The target is a class I SAM-dependent methyltransferase from Bacteroidota, and the sequence shown may be one domain of the protein. The binding site spans its N-terminal helices, a stretch of helix and loop further along the chain, and a patch rich in aromatic side chains. The binder is an 87-residue helical miniprotein.

Target sequence: MHEETLKEMARQLRQPHGEHAAEVGERMNKGNQEINLLTIQTLDAQANDVILEIGMGNGFFVKDILSLAPAIHYIGCDFSEPMVEAAILLNKEFINNSQAKFFVASADALPFESPTFNKVFTVNTIYFWDNPASVLHELKRVLKPQGQLLIAIRPKEIMEQYAFTQYGFTMYTKEDLSLLLEENGFKIIQAIEAQEPDQEINGETIKVGSLIICAEKA

Starting binder: DDDDEMSDEELEALVYRMTRAFSAYLKGNPGDEALEEFIELLEEAVEALLNGDDDKAEEIFDEMNDFLDENPEIADVFEEILGFIMN

This is the structural model for those sequences.
Amino acid sequence: MHEETLKEMARQLRQPHGEHAAEVGERMNKGNQEINLLTIQTLDAQANDVILEIGMGNGFFVKDILSLAPAIHYIGCDFSEPMVEAAILLNKEFINNSQAKFFVASADALPFESPTFNKVFTVNTIYFWDNPASVLHELKRVLKPQGQLLIAIRPKEIMEQYAFTQYGFTMYTKEDLSLLLEENGFKIIQAIEAQEPDQEINGETIKVGSLIICAEKA
Amino acid sequence: DDDDEMSDEELEALVYRMTRAFSAYLKGNPGDEALEEFIELLEEAVEALLNGDDDKAEEIFDEMNDFLDENPEIADVFEEILGFIMN
Repeated sequence: MHEETLKEMARQLRQPHGEHAAEVGERMNKGNQEINLLTIQTLDAQANDVILEIGMGNGFFVKDILSLAPAIHYIGCDFSEPMVEAAILLNKEFINNSQAKFFVASADALPFESPTFNKVFTVNTIYFWDNPASVLHELKRVLKPQGQLLIAIRPKEIMEQYAFTQYGFTMYTKEDLSLLLEENGFKIIQAIEAQEPDQEINGETIKVGSLIICAEKA
Repeated sequence: DDDDEMSDEELEALVYRMTRAFSAYLKGNPGDEALEEFIELLEEAVEALLNGDDDKAEEIFDEMNDFLDENPEIADVFEEILGFIMN
């Protein structure tokens, strides 16, 4: 399986788009799109909101965030300098219009004044936080009073389907994540659970689900 | 609608997410030199893709294939991580 996948990636680099790109795209990004788009719609973004995304990668979904309401100001942070460079290139139009900015930063040491943001969100990053309390302290610091935090994850029962997650990953049930947020100064407003279409990888059916916790700075 | 078509930027992001997942897996398996070598290949692939060096990226993907053929335990992890990041 890995040989075919890597060969298809290499083929995409050599070919004009179209002939094999749909197959690779269909395999590589559907579940990632659904959780991101659901989170973005759940933001309930308002006109003039200042919104921070943690771990935006190459900023593929920034266009969807900016479309939610007029005069949104988007800021994205990622630890990866190469990903921030990719996000800047992909979103150059929005940067030129003063709609978006991007920063290289660790989530536990954000380069922003307190307070700055109406809303902060992150998708599929919490498993990688070495010290969740330190990250949550920073997210609380940069949020305005009554500002909202959205965290979207694959919950533990989804993550446990993969054997590799037993090593080096912190997995969360809905209760685990809710308690973590409450202990770090957030009040839970809403929890959204969604079952997504099953995926088939290597002939195995993989169940897909998402959890979005919406919390308010207490 | 071309939503299913992967852009070069989506390929870059996919390889980056793969790298992050493998780095987390390494933290649970400290001192695994083969795993460290594979993570270096992933990092080089991200860099090549960001620089637009398609020939170099193709060479690295070929090296990754050879590496996984020689390291079946890491190949098993690769298949699971790929499934995770694609879903």

All structures and outcomes here come from computational prediction, not measurement. Each trial makes one replacement in the template, meaning the best design so far, and is judged against it.

## Trial 1: Gly83 to Ala

If Gly83 is changed to Ala, the binder is predicted to bind about equally well. This glycine in helix 4 only grazes the target's Tyr162 and Ile201. The added methyl rests against Ile201, apparently too small a contact to matter, and the template keeps Gly.

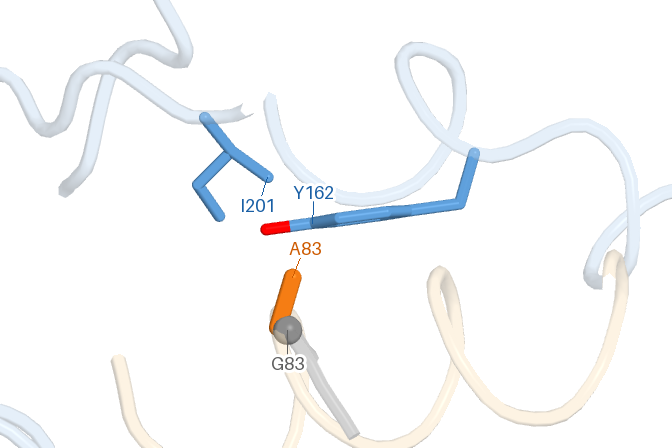
Gly83 to Ala beside the target's Tyr162 and Ile201, with the old residue in gray, the new in orange and target residues in blue. Throughout, dashed lines are the polar contacts of just the one model drawn; only those that persist from model to model count as bonds in the text.

## Trial 2: Asp69 to Glu

Taken on its own, Asp69 to Glu appears binding-neutral in the model. Asp69, in helix 3, hydrogen-bonds to the target's His2, whereas the longer Glu loses that bond and approaches the like-charged target Glu3. Neither change seems costly, but Asp stays.

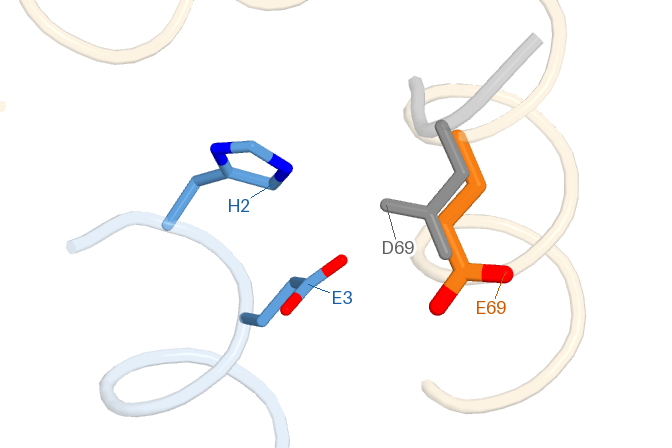
Asp69 to Glu near the target's His2 and Glu3.

## Trial 3: Glu80 to Lys

Introduced into the template, Glu80 to Lys produces a large predicted loss in binding. From helix 4, Glu80 lies against the target's Tyr162, Ala163 and Phe164 and hydrogen-bonds to the backbone of the latter two. The Lys variant cannot be placed reliably on the target. A carboxylate accepts hydrogen bonds from backbone NH groups and lysine's ammonium cannot, which is the likely reason.

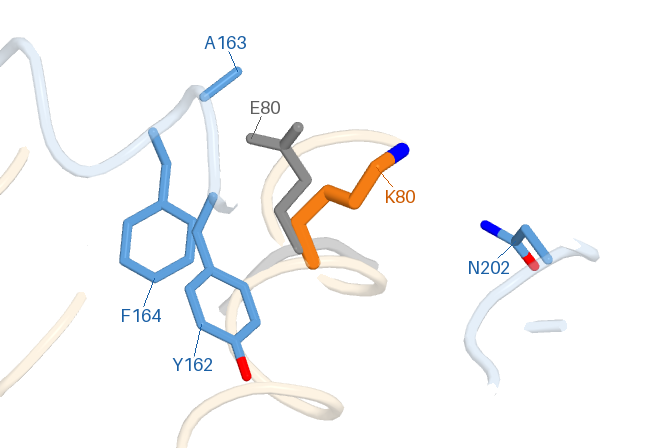
Glu80 to Lys with the target's Tyr162, Ala163, Phe164 and Asn202.

## Trial 4: Asn65 to Ser

The Asn65 to Ser variant's predicted affinity stays level with the template's. Asn65, in helix 3, leans on the target's Glu3 and Leu6, which the shorter Ser hardly reaches. These contacts seem to contribute little, and the template is unchanged.

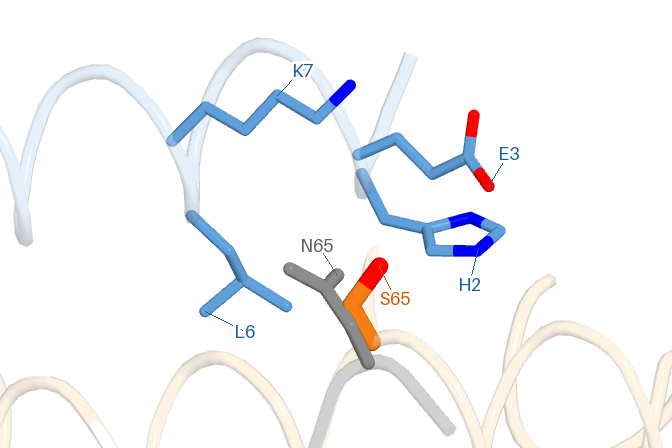
Asn65 to Ser near the target's His2, Glu3, Leu6 and Lys7.

## Trial 5: Tyr25 to Lys

If Tyr25 becomes Lys, the binder is expected to bind far worse. Tyr25, in helix 1, nests against the target's Phe164 and Tyr167, and with Lys the model finds no convincing arrangement of the complex. A flexible, charged chain is presumably a poor substitute for a flat ring among these aromatics.

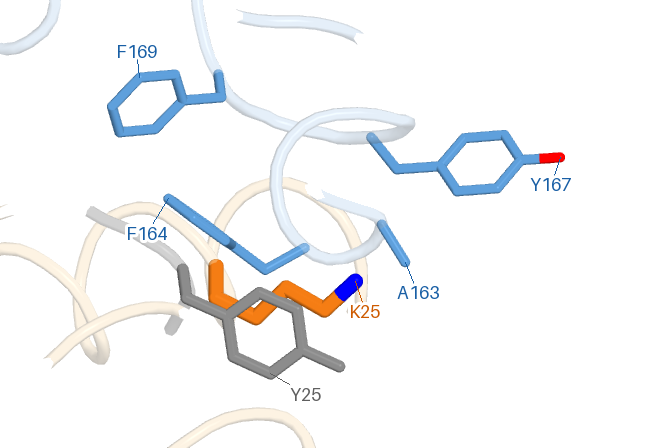
Tyr25 to Lys with the target's Ala163, Phe164, Tyr167 and Phe169.

## Trial 6: Phe84 to Leu

By itself, Phe84 to Leu is predicted to disfavor binding. From helix 4, Phe84 reaches the target's Tyr127, Met159, Tyr162 and Phe164. Leu keeps the others but loses Tyr127, which suggests that this pocket needs the size of a ring as well as hydrophobicity.

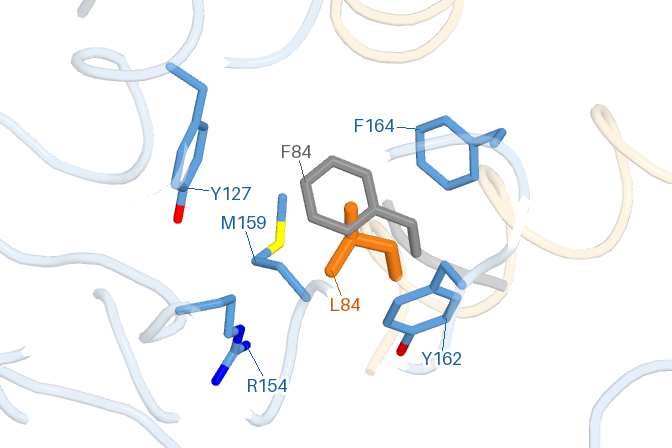
Phe84 to Leu among the target's Tyr127, Arg154, Met159, Tyr162 and Phe164.

## Trial 7: Ala13 to Gly

Placed in the template, Ala13 to Gly produces a computed gain in binding. Ala13, in helix 1, skims the target's Asn58 and Met83, and Gly skims only Asn58. Elsewhere, the binder's Glu9 picks up target Phe60, while its Arg17 loses a hydrogen bond to target Asn32.

Glycine usually destabilizes helices, and these contacts do not clearly explain the gain. Removing the methyl may let the helix settle differently. Gly13 joins the template.

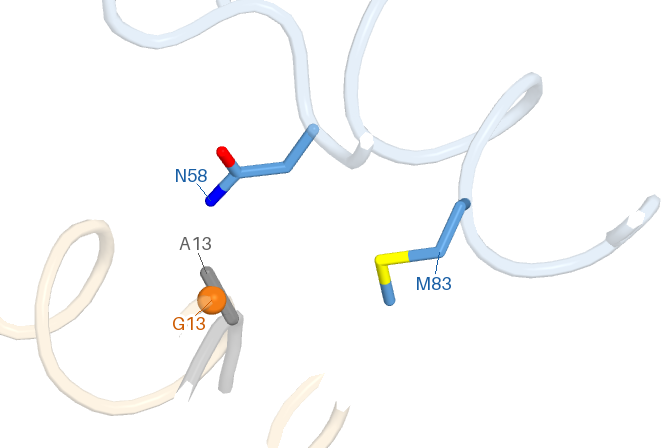
Ala13 to Gly beside the target's Asn58 and Met83.

## Trial 8: Gly83 to Ala

On the Gly13 template, the Gly83 to Ala variant's modelled affinity stays about level. Either residue now makes a backbone hydrogen bond to the target's Gln199, and Ala adds contact with target Ile201. Again the methyl seems to fit without helping, so Gly remains.

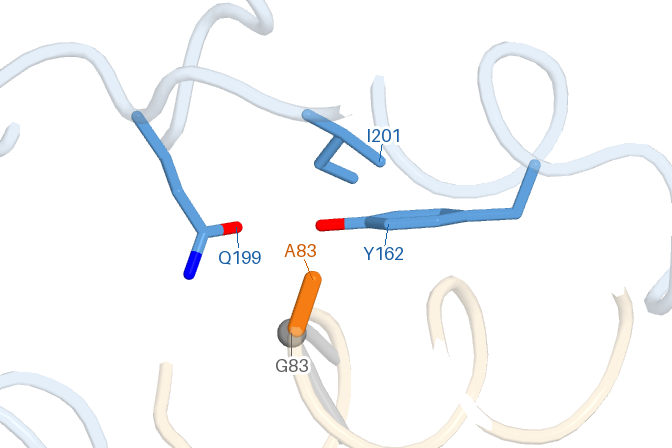
Gly83 to Ala with the target's Tyr162, Gln199 and Ile201.

## Trial 9: Glu10 to Gln

If Glu10 is replaced with Gln, the binder is predicted to bind worse. Glu10, in helix 1, lies on the target's Phe60 and hydrogen-bonds to its Gln33. Gln keeps only the Phe60 contact, and the binder's Arg17 also lets go of target Asn29 and Asn32. The two side chains are nearly the same shape, so the charge may help organize this polar cluster.

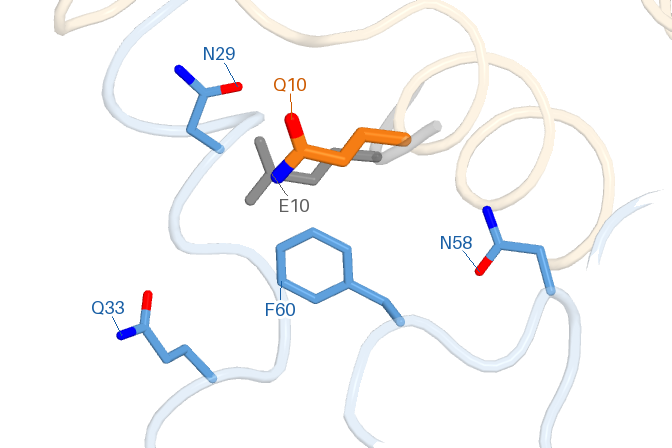
Glu10 to Gln with the target's Asn29, Gln33, Asn58 and Phe60.

## Trial 10: Leu82 to Phe

Taken alone, Leu82 to Phe appears to weaken predicted binding. Leu82, in helix 4, touches the target's Thr5, and Phe extends to target Met9 and Met28 as well. More contact is not necessarily a better fit. The ring may crowd the binder's Leu14, which met the same methionines in the starting design, though the contacts do not establish that.

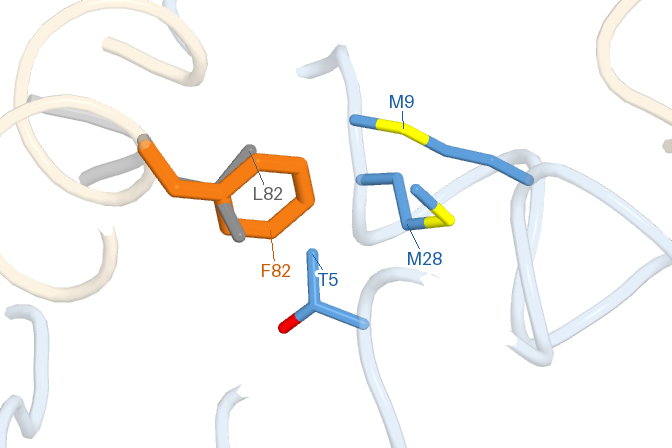
Leu82 to Phe with the target's Thr5, Met9 and Met28.

## Trial 11: Leu68 to Trp

Introduced into the template, Leu68 to Trp causes a large loss in modelled binding. Leu68, in helix 3, sits against the target's His2, whereas Trp meets target Ala10, about two helical turns away. The binder's Glu10 and Arg17 also lose their hydrogen bonds to the target, so the bulky indole probably disturbs how the two proteins sit together.

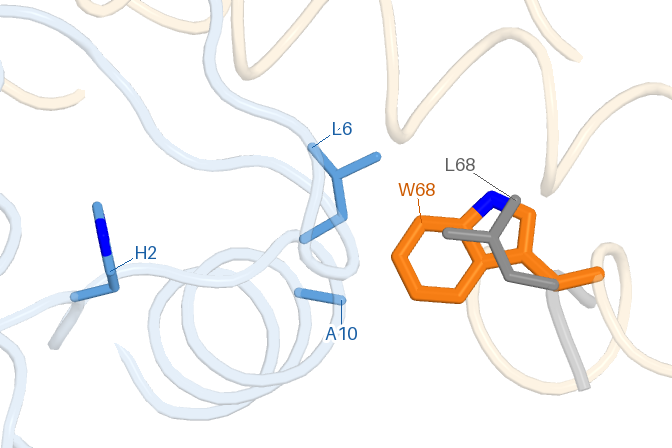
Leu68 to Trp with the target's His2, Leu6 and Ala10.

## Trial 12: Ala21 to Met

The Ala21 to Met variant's predicted affinity rises above the template's. Ala21, in helix 1, falls almost short of the target's Phe128 and Phe169, while Met settles against both and reaches target Phe164. The binder's Tyr25 also shifts from target Tyr167 to Phe169. A flexible, nonpolar side chain suits aromatic rings and likely fills space that Ala left empty. Met21 is carried forward.

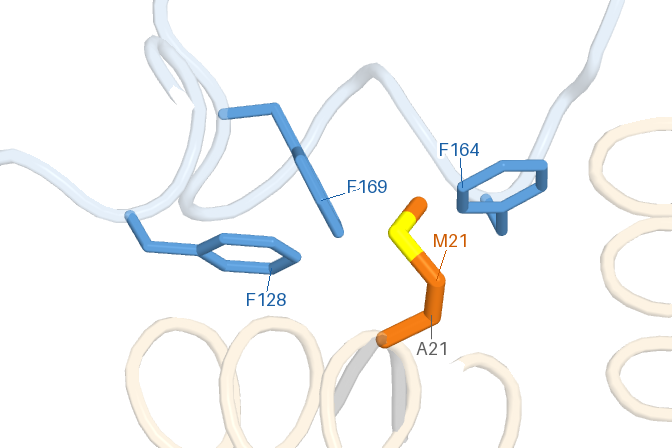
Ala21 to Met among the target's Phe128, Phe164 and Phe169.

## Trial 13: Phe78 to Leu

If Phe78 becomes Leu, the binder is expected to bind far worse. Phe78, in helix 4, covers the target's His2 and Leu6, but Leu holds only His2. Contacts from the binder's Met6, Glu9 and Glu10 also disappear, suggesting that the ring helps position the target's first helix and, through it, the wider interface.

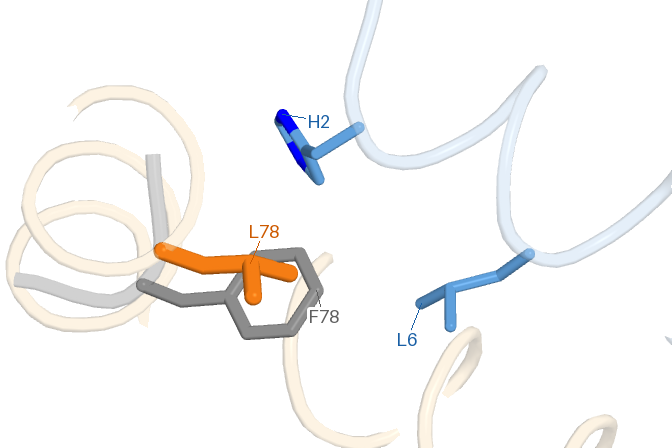
Phe78 to Leu beside the target's His2 and Leu6.

## Trial 14: Leu50 to Val

On its own, Leu50 to Val appears to favor binding in the model. Leu50, in helix 2, contacts the target's Pro82 and Met83. Val contacts target Pro82 and Ala86, and the binder's Glu12 now rests on Met83. The shorter side chain may fit this surface more snugly while staying hydrophobic. Val50 enters the template.

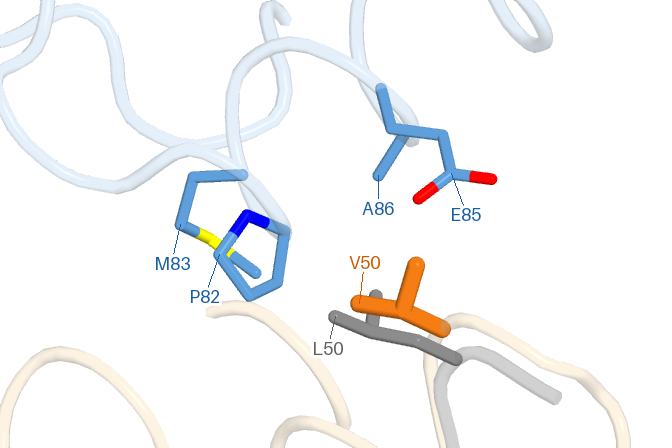
Leu50 to Val with the target's Pro82, Met83, Glu85 and Ala86.

## Trial 15: Glu58 to Thr

Put into the template, Glu58 to Thr produces no net change in predicted binding. Glu58, in helix 3, forms a salt bridge with the target's Arg14, and Thr touches that arginine without the charge pairing. Exposed salt bridges often add little because water competes for both partners, which may apply here. Glu stays.

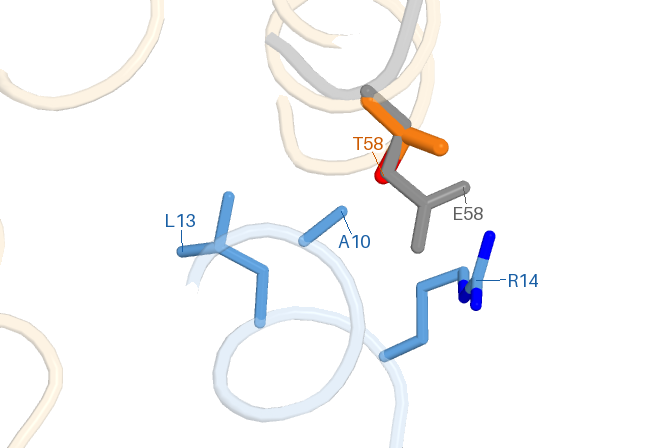
Glu58 to Thr near the target's Ala10, Leu13 and Arg14.

## Trial 16: Ser7 to Leu

The Ser7 to Leu variant's computed affinity stays close to the template's. Ser7, in the loop before helix 1, makes a backbone hydrogen bond to the target's Gln12. Leu gives this up for side-chain contact with target Gln12 and Ala21. The trade seems even, and Ser is retained.

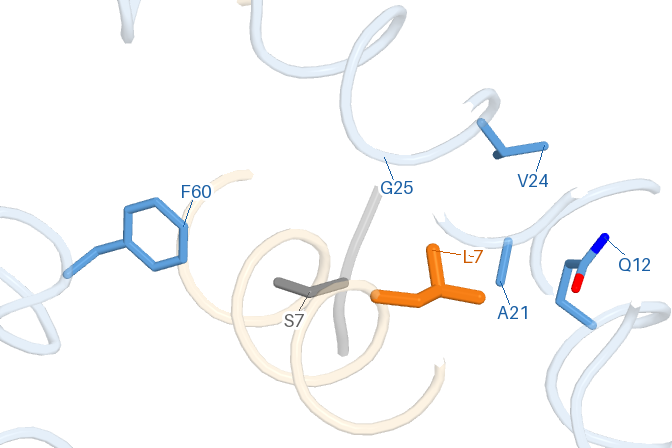
Ser7 to Leu with the target's Gln12, Ala21, Val24, Gly25 and Phe60.

## Trial 17: Asn65 to Ala

If Asn65 is trimmed to Ala, the binder is predicted to bind equally well. Asn65 touches the target's Leu6, while Ala has no consistent target contact. Together with the Ser variant, this suggests the side chain is dispensable. The template keeps Asn.

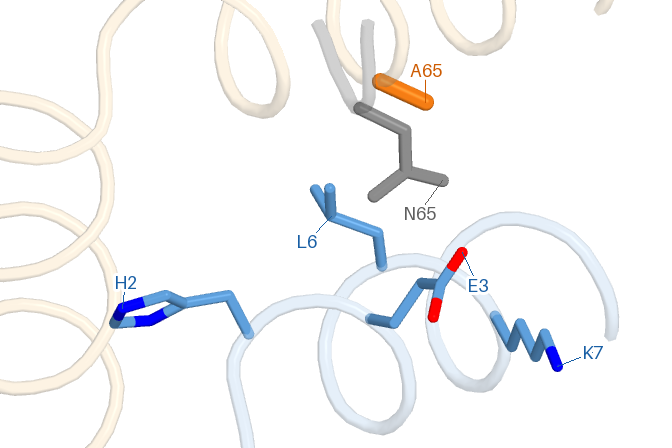
Asn65 to Ala near the target's His2, Glu3, Leu6 and Lys7.

## Trial 18: Arg17 to Leu

Taken on its own, Arg17 to Leu strongly disfavors predicted binding. Arg17, in helix 1, lies against the target's Asn32, whereas Leu turns to target Phe128. A long, charged side chain may suit this polar spot better, although that contact alone does not explain so large a drop.

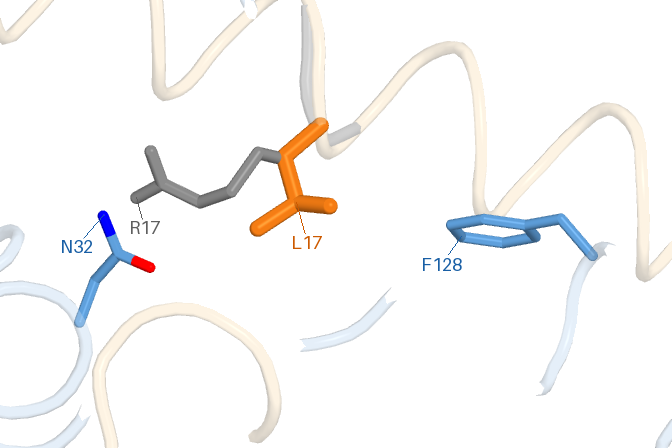
Arg17 to Leu with the target's Asn32 and Phe128.

## What this target wants from a binder

The best design overall carries Ala13 to Gly, Ala21 to Met and Leu50 to Val. It is predicted to bind far better than the starting design, with a confidently modelled interface.

Final binder: DDDDEMSDEELEGLVYRMTRMFSAYLKGNPGDEALEEFIELLEEAVEALVNGDDDKAEEIFDEMNDFLDENPEIADVFEEILGFIMN

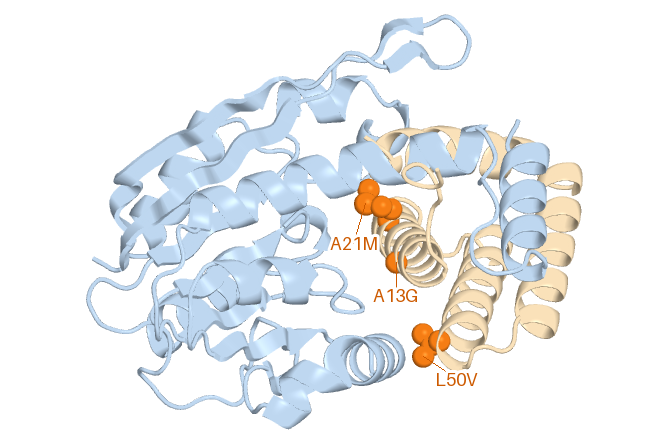
The whole final complex, with the target in pale blue, the binder in pale orange and side chains that differ from the start as orange spheres.

The predictions favor close nonpolar packing on the target's aromatic patch around Phe128, Phe164 and Phe169, supplied by binder Met21 and the rings of Tyr25 and Phe84. Against the target's first helix, they favor Phe at binder position 78 and Leu at 68 and 82. Smaller residues do better at two other binder positions: Gly at 13, and Val at 50, facing target Pro82 and Ala86.

Among the binder's polar residues, the predictions favor keeping Glu80 for the target backbone at Ala163 and Phe164, Glu10 beside target Phe60, and Arg17 beside target Asn32. Binder positions 7, 58, 65, 69 and 83 tolerate the replacements tried. The changes predicted to hurt, and so to avoid, are Lys at 25 or 80, shrinking Phe78 or Phe84 to Leu, bulky rings at 68 or 82, and removing the charge at 10 or 17.